# Reading a minibinder interface on a DJ-1/PfpI family protein

The target was a DJ-1/PfpI family protein from Micrococcales, possibly just one domain of it.

Target sequence: MLEGRVVGFLTDVTGVEDAELAVPWQAVLAAGGRPVLVAPRAGRVLTVLDGAAPAGAYPVDRTLAQVCPDDLAMLVLPGGTLSCDALRMDPAAVALVRGMAEAGKPIAAASHAPWLLIEADVVEGKELTSFPSLATDIRNAGAIWVDEPTVVSERRYPLLTMRRADDLPAFTEALPRLAA

Starting binder, 73 residues: MSEEEKILKEAEKIEEEVKKEFKENGVSDEDIISILAPFKSLVKHFERGLLTPKMAGIGYKRFLENVKEYKKQ

A model of the two together, with the target as the first chain:
Amino acid sequence: MLEGRVVGFLTDVTGVEDAELAVPWQAVLAAGGRPVLVAPRAGRVLTVLDGAAPAGAYPVDRTLAQVCPDDLAMLVLPGGTLSCDALRMDPAAVALVRGMAEAGKPIAAASHAPWLLIEADVVEGKELTSFPSLATDIRNAGAIWVDEPTVVSERRYPLLTMRRADDLPAFTEALPRLAA
Amino acid sequence: MSEEEKILKEAEKIEEEVKKEFKENGVSDEDIISILAPFKSLVKHFERGLLTPKMAGIGYKRFLENVKEYKKQ
Repeated sequence: MLEGRVVGFLTDVTGVEDAELAVPWQAVLAAGGRPVLVAPRAGRVLTVLDGAAPAGAYPVDRTLAQVCPDDLAMLVLPGGTLSCDALRMDPAAVALVRGMAEAGKPIAAASHAPWLLIEADVVEGKELTSFPSLATDIRNAGAIWVDEPTVVSERRYPLLTMRRADDLPAFTEALPRLAA
Repeated sequence: MSEEEKILKEAEKIEEEVKKEFKENGVSDEDIISILAPFKSLVKHFERGLLTPKMAGIGYKRFLENVKEYKKQ
């Protein structure tokens, strides 16, 4: 399904949930894709468990300055409250998200990652889910928040969203089909 | 033994073998802990039911490849 396709995973350099990075990463590999880790700076991404506890360290493959939408078949936005909050303030991160959406390319966004979609102004009229704390933010952005494990919205660009880490099996099952 | 139990027992073997080999090659305990952290997280995700057996197997293989790259440094 993803054979040979480059799938970008965009995180901040800290604060990303390990499960929400590592599990979809394995799903992309299992589907024949080539995952690449994109971050604001070179070096390592430091992950957390359950919002705060230190977990892993993963080498950055590309900085935000080194990637554009043409390089990627799909963009995956792992969760992590601090990571997503930092990224939505980063103009280069927001520009990559907007560029993927404008190109009609699939985006998969977990938990708090819809903050980036809101900042990029690419959710008007879409149905999506998220960590429940974002429900009001999503409605204020002109979208429809849906309380489901995952939601797929095809209008303008394919978007897959997920509530929380326990919903990762449904998220990873849907991920390869999103890039059809 | 279930497929899940086999996968978890394999993970224990991998961890023990990697620790032993790095210790024999003079890698500090602190560095060994750091090298193993992503692997141990992967096993936790499998135990939690977040990974299929296929995805876990791919993750183990990738970890072992990364261990080989580390030893070349």

The target's site combined a helical stretch from Asp18 to Ala30, strand residues including Arg44, Ala55 and Tyr58, and a loop-and-helix patch from Ala165 to Thr172. Nothing was assayed, so all structures and binding effects here were model predictions. In each round, a script made swaps in the reference, meaning the best binder so far.

## Round 1: position 45

Histidine 45 to tyrosine was predicted to weaken binding greatly. In the binder's second helix, His45 had hydrogen-bonded to the target's Asp18 and rested against its Ala19 and Val23. Tyrosine gave no reliable pose, perhaps because its longer side chain could not reproduce that fit.

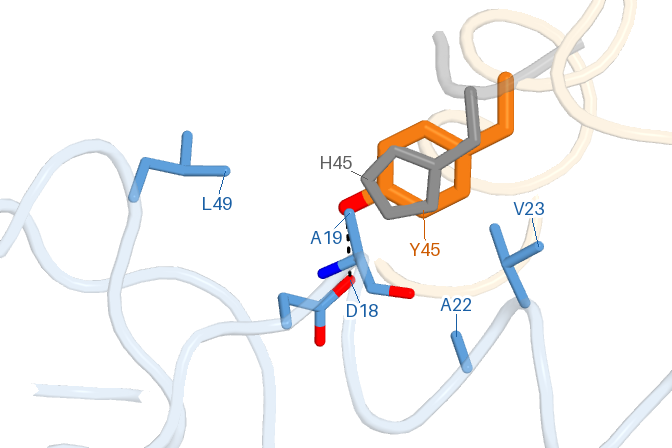
Histidine 45 to tyrosine near target Asp18, Ala19 and Val23, with the old side chain gray, the new one orange and target residues blue. Throughout, dashed lines are the polar contacts of just the one model drawn; the text follows the consensus of the predictions, so the two can differ.

## Round 2: position 45

Swapping histidine 45 to valine made predicted binding much weaker. Again the model could not place the binder confidently. Valine is small and cannot hydrogen-bond through its side chain, so excess bulk could not explain both results.

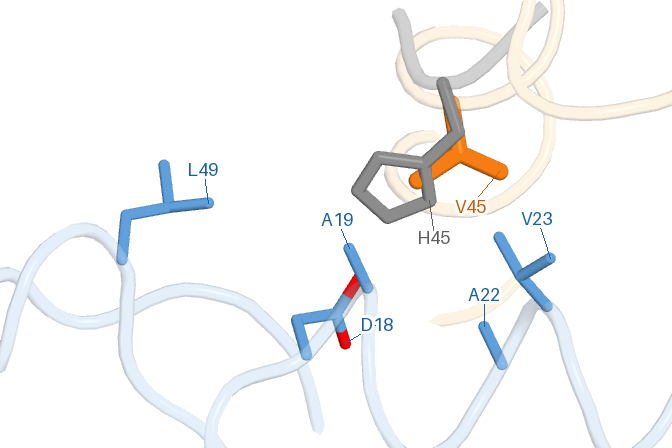
Histidine 45 to valine, with target Asp18, Ala19 and Val23.

## Round 3: position 62

After arginine 62 to glutamate, computed binding improved, and this became the reference. Arginine, in the binder's third helix, had only leaned on the target's Leu29. Glutamate hydrogen-bonded to the target's Trp25 and Gln26, suggesting that their side-chain NH groups suited an acceptor here.

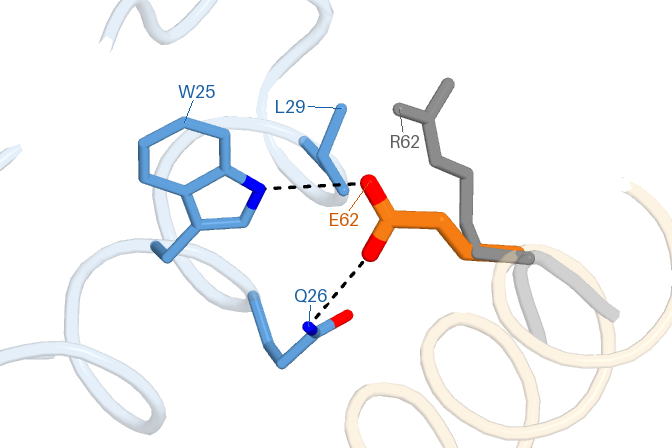
Arginine 62 to glutamate, with target Trp25, Gln26 and Leu29.

## Round 4: position 41

Serine 41 to asparagine favored binding in the model and was carried forward. From the second helix, serine had only grazed the target's Asp18 and Ala55. Asparagine settled against Asp18 and hydrogen-bonded to the Ala55 backbone, probably thanks to its longer reach.

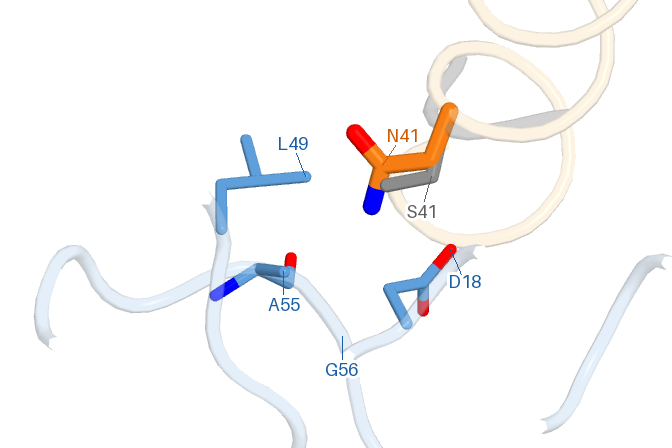
Serine 41 to asparagine, with target Asp18 and Ala55.

## Round 5: position 45

Histidine 45 to leucine was predicted to weaken binding severely. By now the histidine hydrogen-bonded to both the target's Asp18 and its Ala19 backbone. Leucine, similar in size but nonpolar, yielded no trustworthy pose, suggesting that filling the space was not enough.

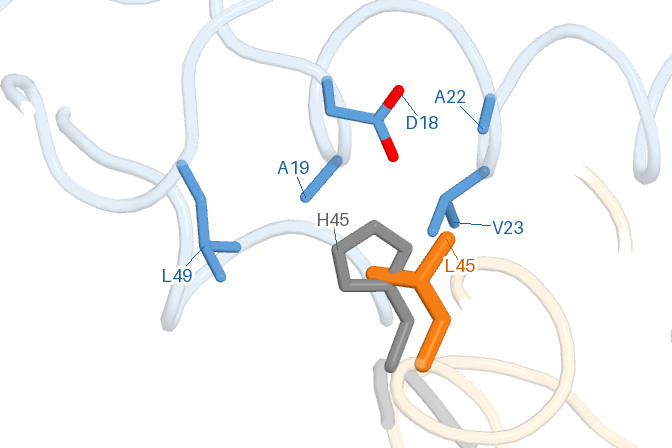
Histidine 45 to leucine, with target Asp18, Ala19 and Val23.

## Round 6: position 49

With glycine 49 to histidine, expected binding was little different, so glycine stayed. Both residues, in the loop after the binder's second helix, merely brushed the target's Pro169. The added ring apparently found no partner.

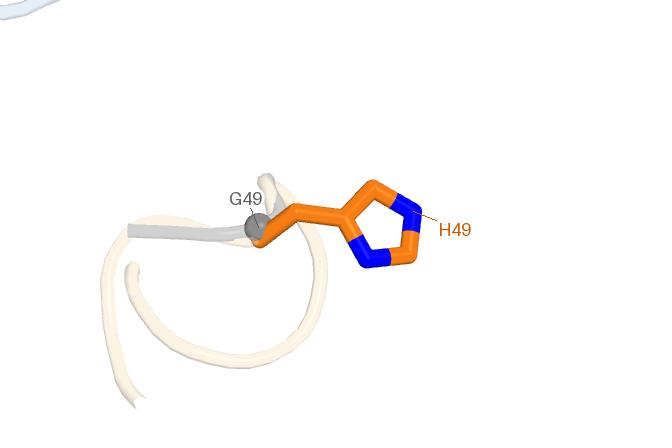
Glycine 49 to histidine, with no target residue near enough to draw.

## Round 7: position 54

After lysine 54 to alanine, computed binding appeared unchanged, and the reference stood. This third-helix lysine had lain against the target's Ala30 and hydrogen-bonded to its backbone. Alanine made no lasting contact, and the binder's Glu62 also lost its bond to target Gln26. Those interactions seemed to matter little.

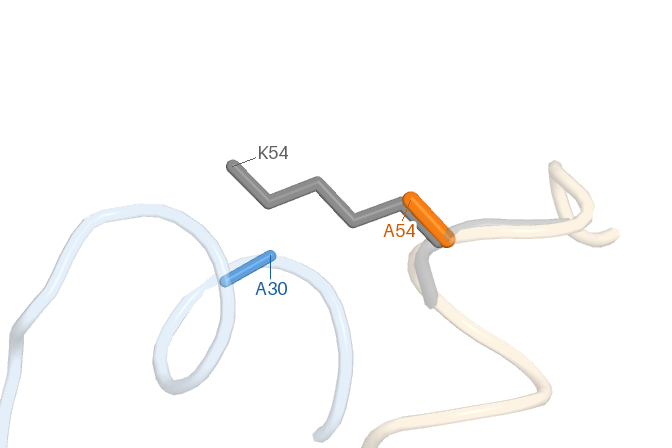
Lysine 54 to alanine, with target Ala30.

## Round 8: positions 41, 45 and 58

Together, asparagine 41 to histidine, histidine 45 to alanine and isoleucine 58 to leucine strongly disfavored binding in the model. No dependable pose emerged. The swaps replaced both residues contacting the target's Asp18, plus a third-helix residue touching its Leu29 and Ala30. Losing His45 was a plausible cause, though not isolated here.

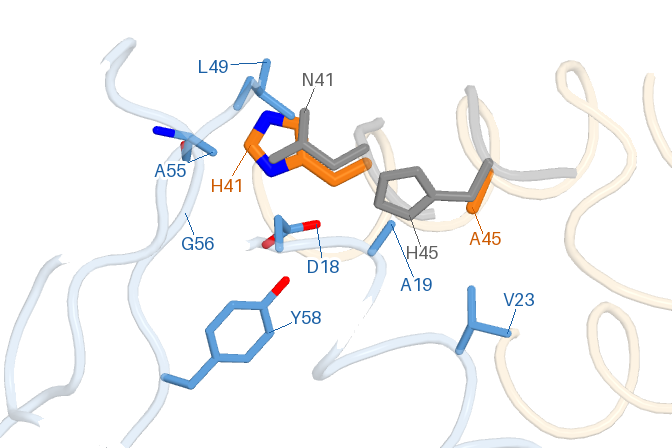
Asparagine 41 to histidine and histidine 45 to alanine, with target Asp18, Ala19, Val23 and Ala55.

## Round 9: positions 34, 58 and 68

Serine 34 to glutamate, isoleucine 58 to valine and lysine 68 to glutamate were jointly predicted to strengthen binding, and all three entered the reference.

Serine had made no steady contact from the second helix, whereas Glu34 formed a salt bridge with the target's Arg44. The smaller Val58 still touched target Leu29 and Ala30 and added Gln26. Position 68 stayed off the interface. The binder's Glu62 gained packing against target Leu29 but lost its Gln26 bond. The charge pair and closer fit may both have helped, but neither was tested alone.

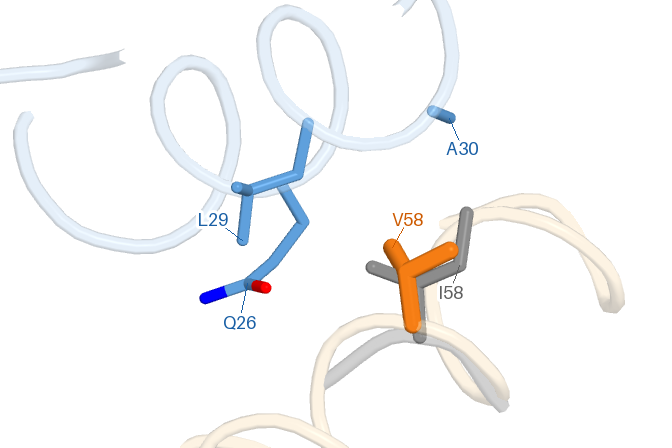
Isoleucine 58 to valine, with target Gln26, Leu29 and Ala30.

## Round 10: position 42

Swapping leucine 42 to isoleucine made predicted binding weaker. Leucine had pressed against the target's Gln26 from the second helix, while isoleucine scarcely reached it. The binder's Asn41 gained a hydrogen bond to target Asp18, but His45 lost its bond to the Ala19 backbone and Met55 left Val23. Branching nearer the backbone may have disturbed the local packing.

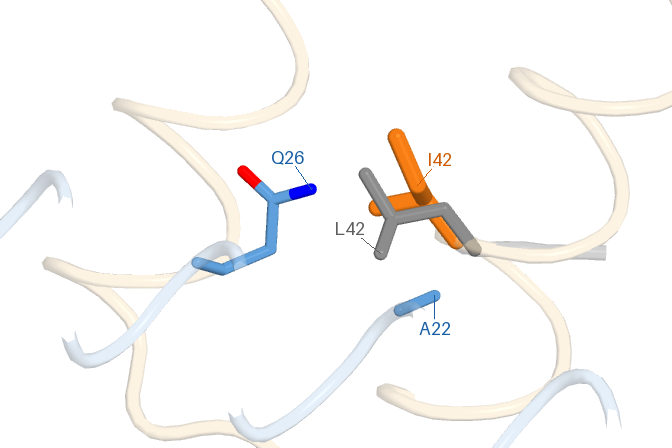
Leucine 42 to isoleucine, with target Ala22 and Gln26.

## Round 11: position 55

After methionine 55 to glutamine, computed binding looked about the same, so methionine remained. From the third helix, it had touched the target's Val23, Gln26, Ala27 and Thr172. Glutamine kept only Gln26 and Ala27, while the binder's Asn41 gained packing against target Ala55. A polar side chain of similar length seemed tolerable.

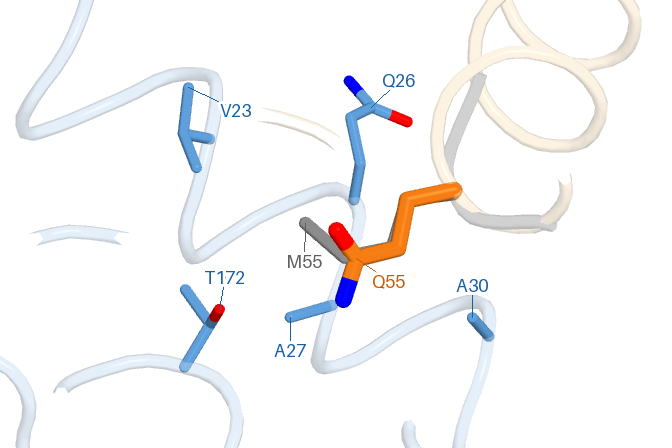
Methionine 55 to glutamine, with target Val23, Gln26, Ala27 and Thr172.

## Round 12: positions 38, 42 and 58

Combining proline 38 to alanine, leucine 42 to tyrosine and valine 58 to isoleucine heavily disfavored modelled binding. Position 38, in the second helix, still met the target's Tyr58, and position 42 its Gln26, but Ile58 retained only Ala30. The binder's Asn41, Leu51 and Lys54 each lost an interaction, although Glu62 regained its bond to target Gln26. Extra bulk may have shifted the helices, but no single swap could be blamed.

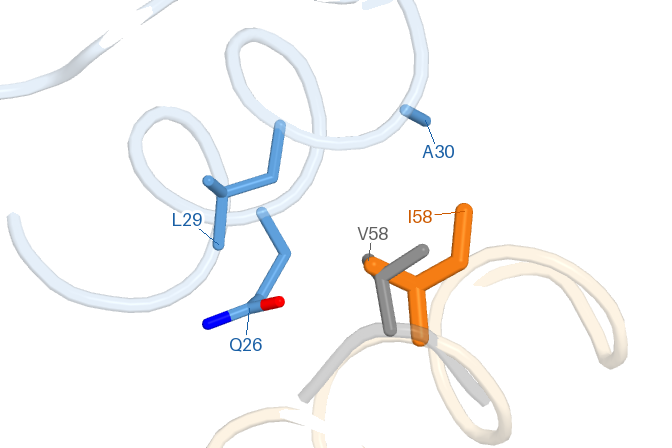
Valine 58 to isoleucine, with target Gln26, Leu29 and Ala30.

## Round 13: positions 34, 42 and 62

Glutamate 34 to isoleucine, leucine 42 to tyrosine and glutamate 62 to glutamine together were predicted to weaken binding sharply. Tyrosine spread across the target's Ala22, Val23 and Gln26. However, Ile34 could not pair with target Arg44, Gln62 lacked the bond to target Trp25, and the binder's Arg48 lost its salt bridge to target Asp166. The polar losses plausibly outweighed the added packing.

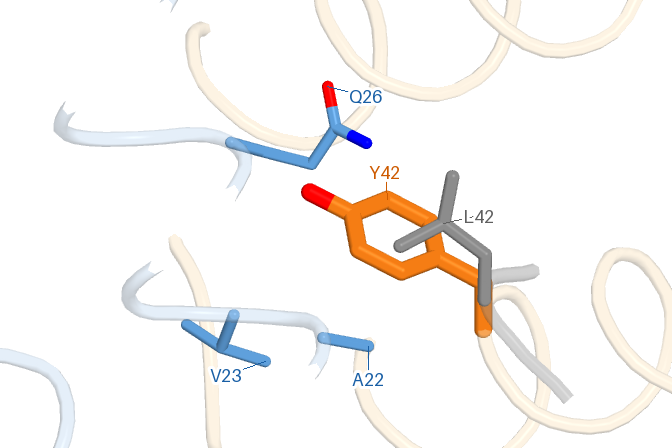
Leucine 42 to tyrosine, with target Ala22, Val23 and Gln26.

## Round 14: positions 55, 59 and 62

With methionine 55 to glutamine, glycine 59 to asparagine and glutamate 62 to aspartate, expected binding was far weaker. Gln55 made the same contacts as in round 11. Asn59 kept glycine's backbone hydrogen bond to the target's Gln26 and also packed there, while the binder's Val58 lost that contact. The shorter Asp62 touched target Leu29 but missed Trp25. Since Gln55 alone had been neutral, crowding at 59 or lost reach at 62 seemed likelier causes.

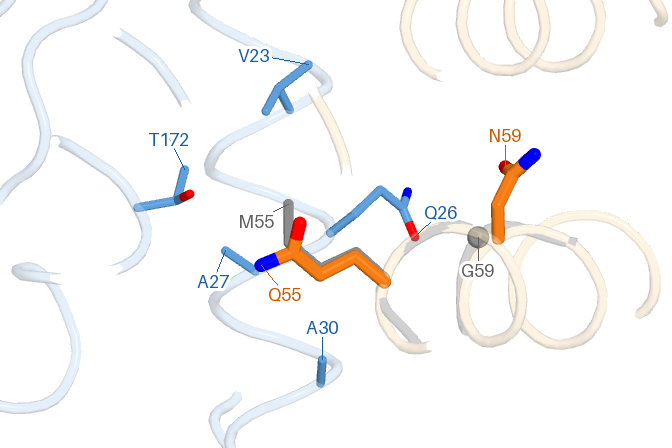
Methionine 55 to glutamine and glycine 59 to asparagine, with target Val23, Gln26 and Ala27.

## Round 15: position 50

After leucine 50 to arginine, computed binding was reduced. This loop leucine had covered the target's Leu168 and Pro169. Arginine kept Leu168, exchanged Pro169 for Ala19 and formed a salt bridge with Asp166, but the binder's Arg48 lost its own bridge to that residue. The swap apparently sacrificed hydrophobic packing just to replace an existing charge pair.

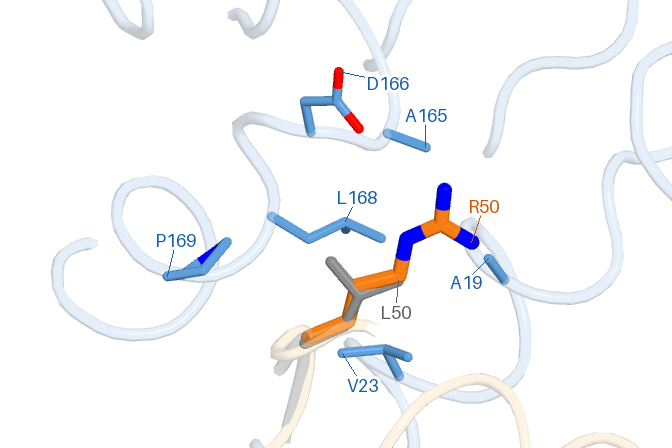
Leucine 50 to arginine, with target Ala19, Asp166, Leu168 and Pro169.

## Round 16: position 42

Leucine 42 to valine strongly disfavored binding in the model. Like isoleucine, valine only skimmed the target's Gln26, and the binder's His45 and Met55 suffered the same losses. Its Val58 also came away from target Gln26. Being shorter as well as beta-branched may explain the larger penalty.

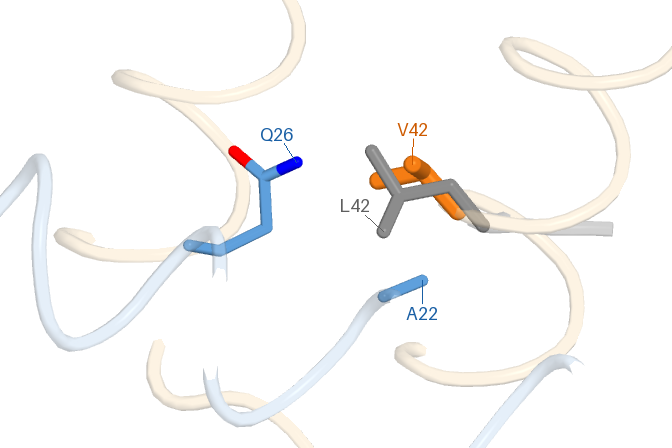
Leucine 42 to valine, with target Ala22 and Gln26.

## The final design

The round 9 design was best overall, with a confidently modelled interface and far better predicted binding than the start. It carried Glu34, Asn41, Val58, Glu62 and Glu68.

Final sequence: MSEEEKILKEAEKIEEEVKKEFKENGVSDEDIIEILAPFKNLVKHFERGLLTPKMAGVGYKEFLENVEEYKKQ

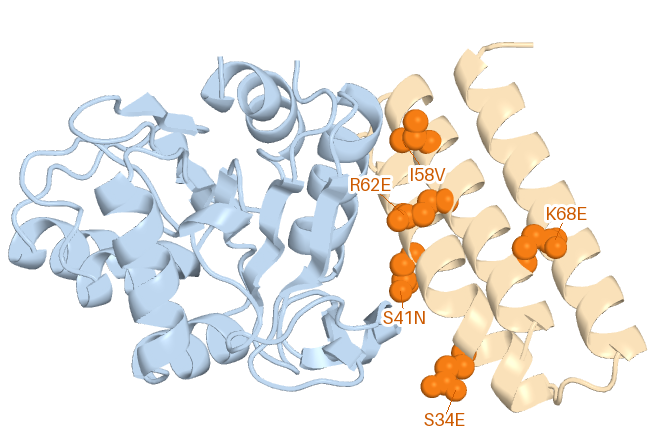
The final complex, with the target pale blue, the binder pale orange and side chains differing from the start as orange spheres.

## What this target wanted

The predictions favored histidine at binder position 45, hydrogen-bonding at the target's Asp18 and Ala19, with Asn41 reaching the target's Ala55 backbone. They preferred leucine at 42 against target Gln26, leucine at 50 over target Leu168 and Pro169, and glutamate at 62 beside target Trp25. Support for the binder's Glu34, Val58 and Gly59 came only from combined swaps, and its Arg48 salt bridge was never tested directly. Binder positions 49, 54 and 55 tolerated the single swaps tried.

The predictions argued against replacing the binder's His45, putting beta-branched residues at 42, or adding an arginine at 50 that competed for the target's Asp166.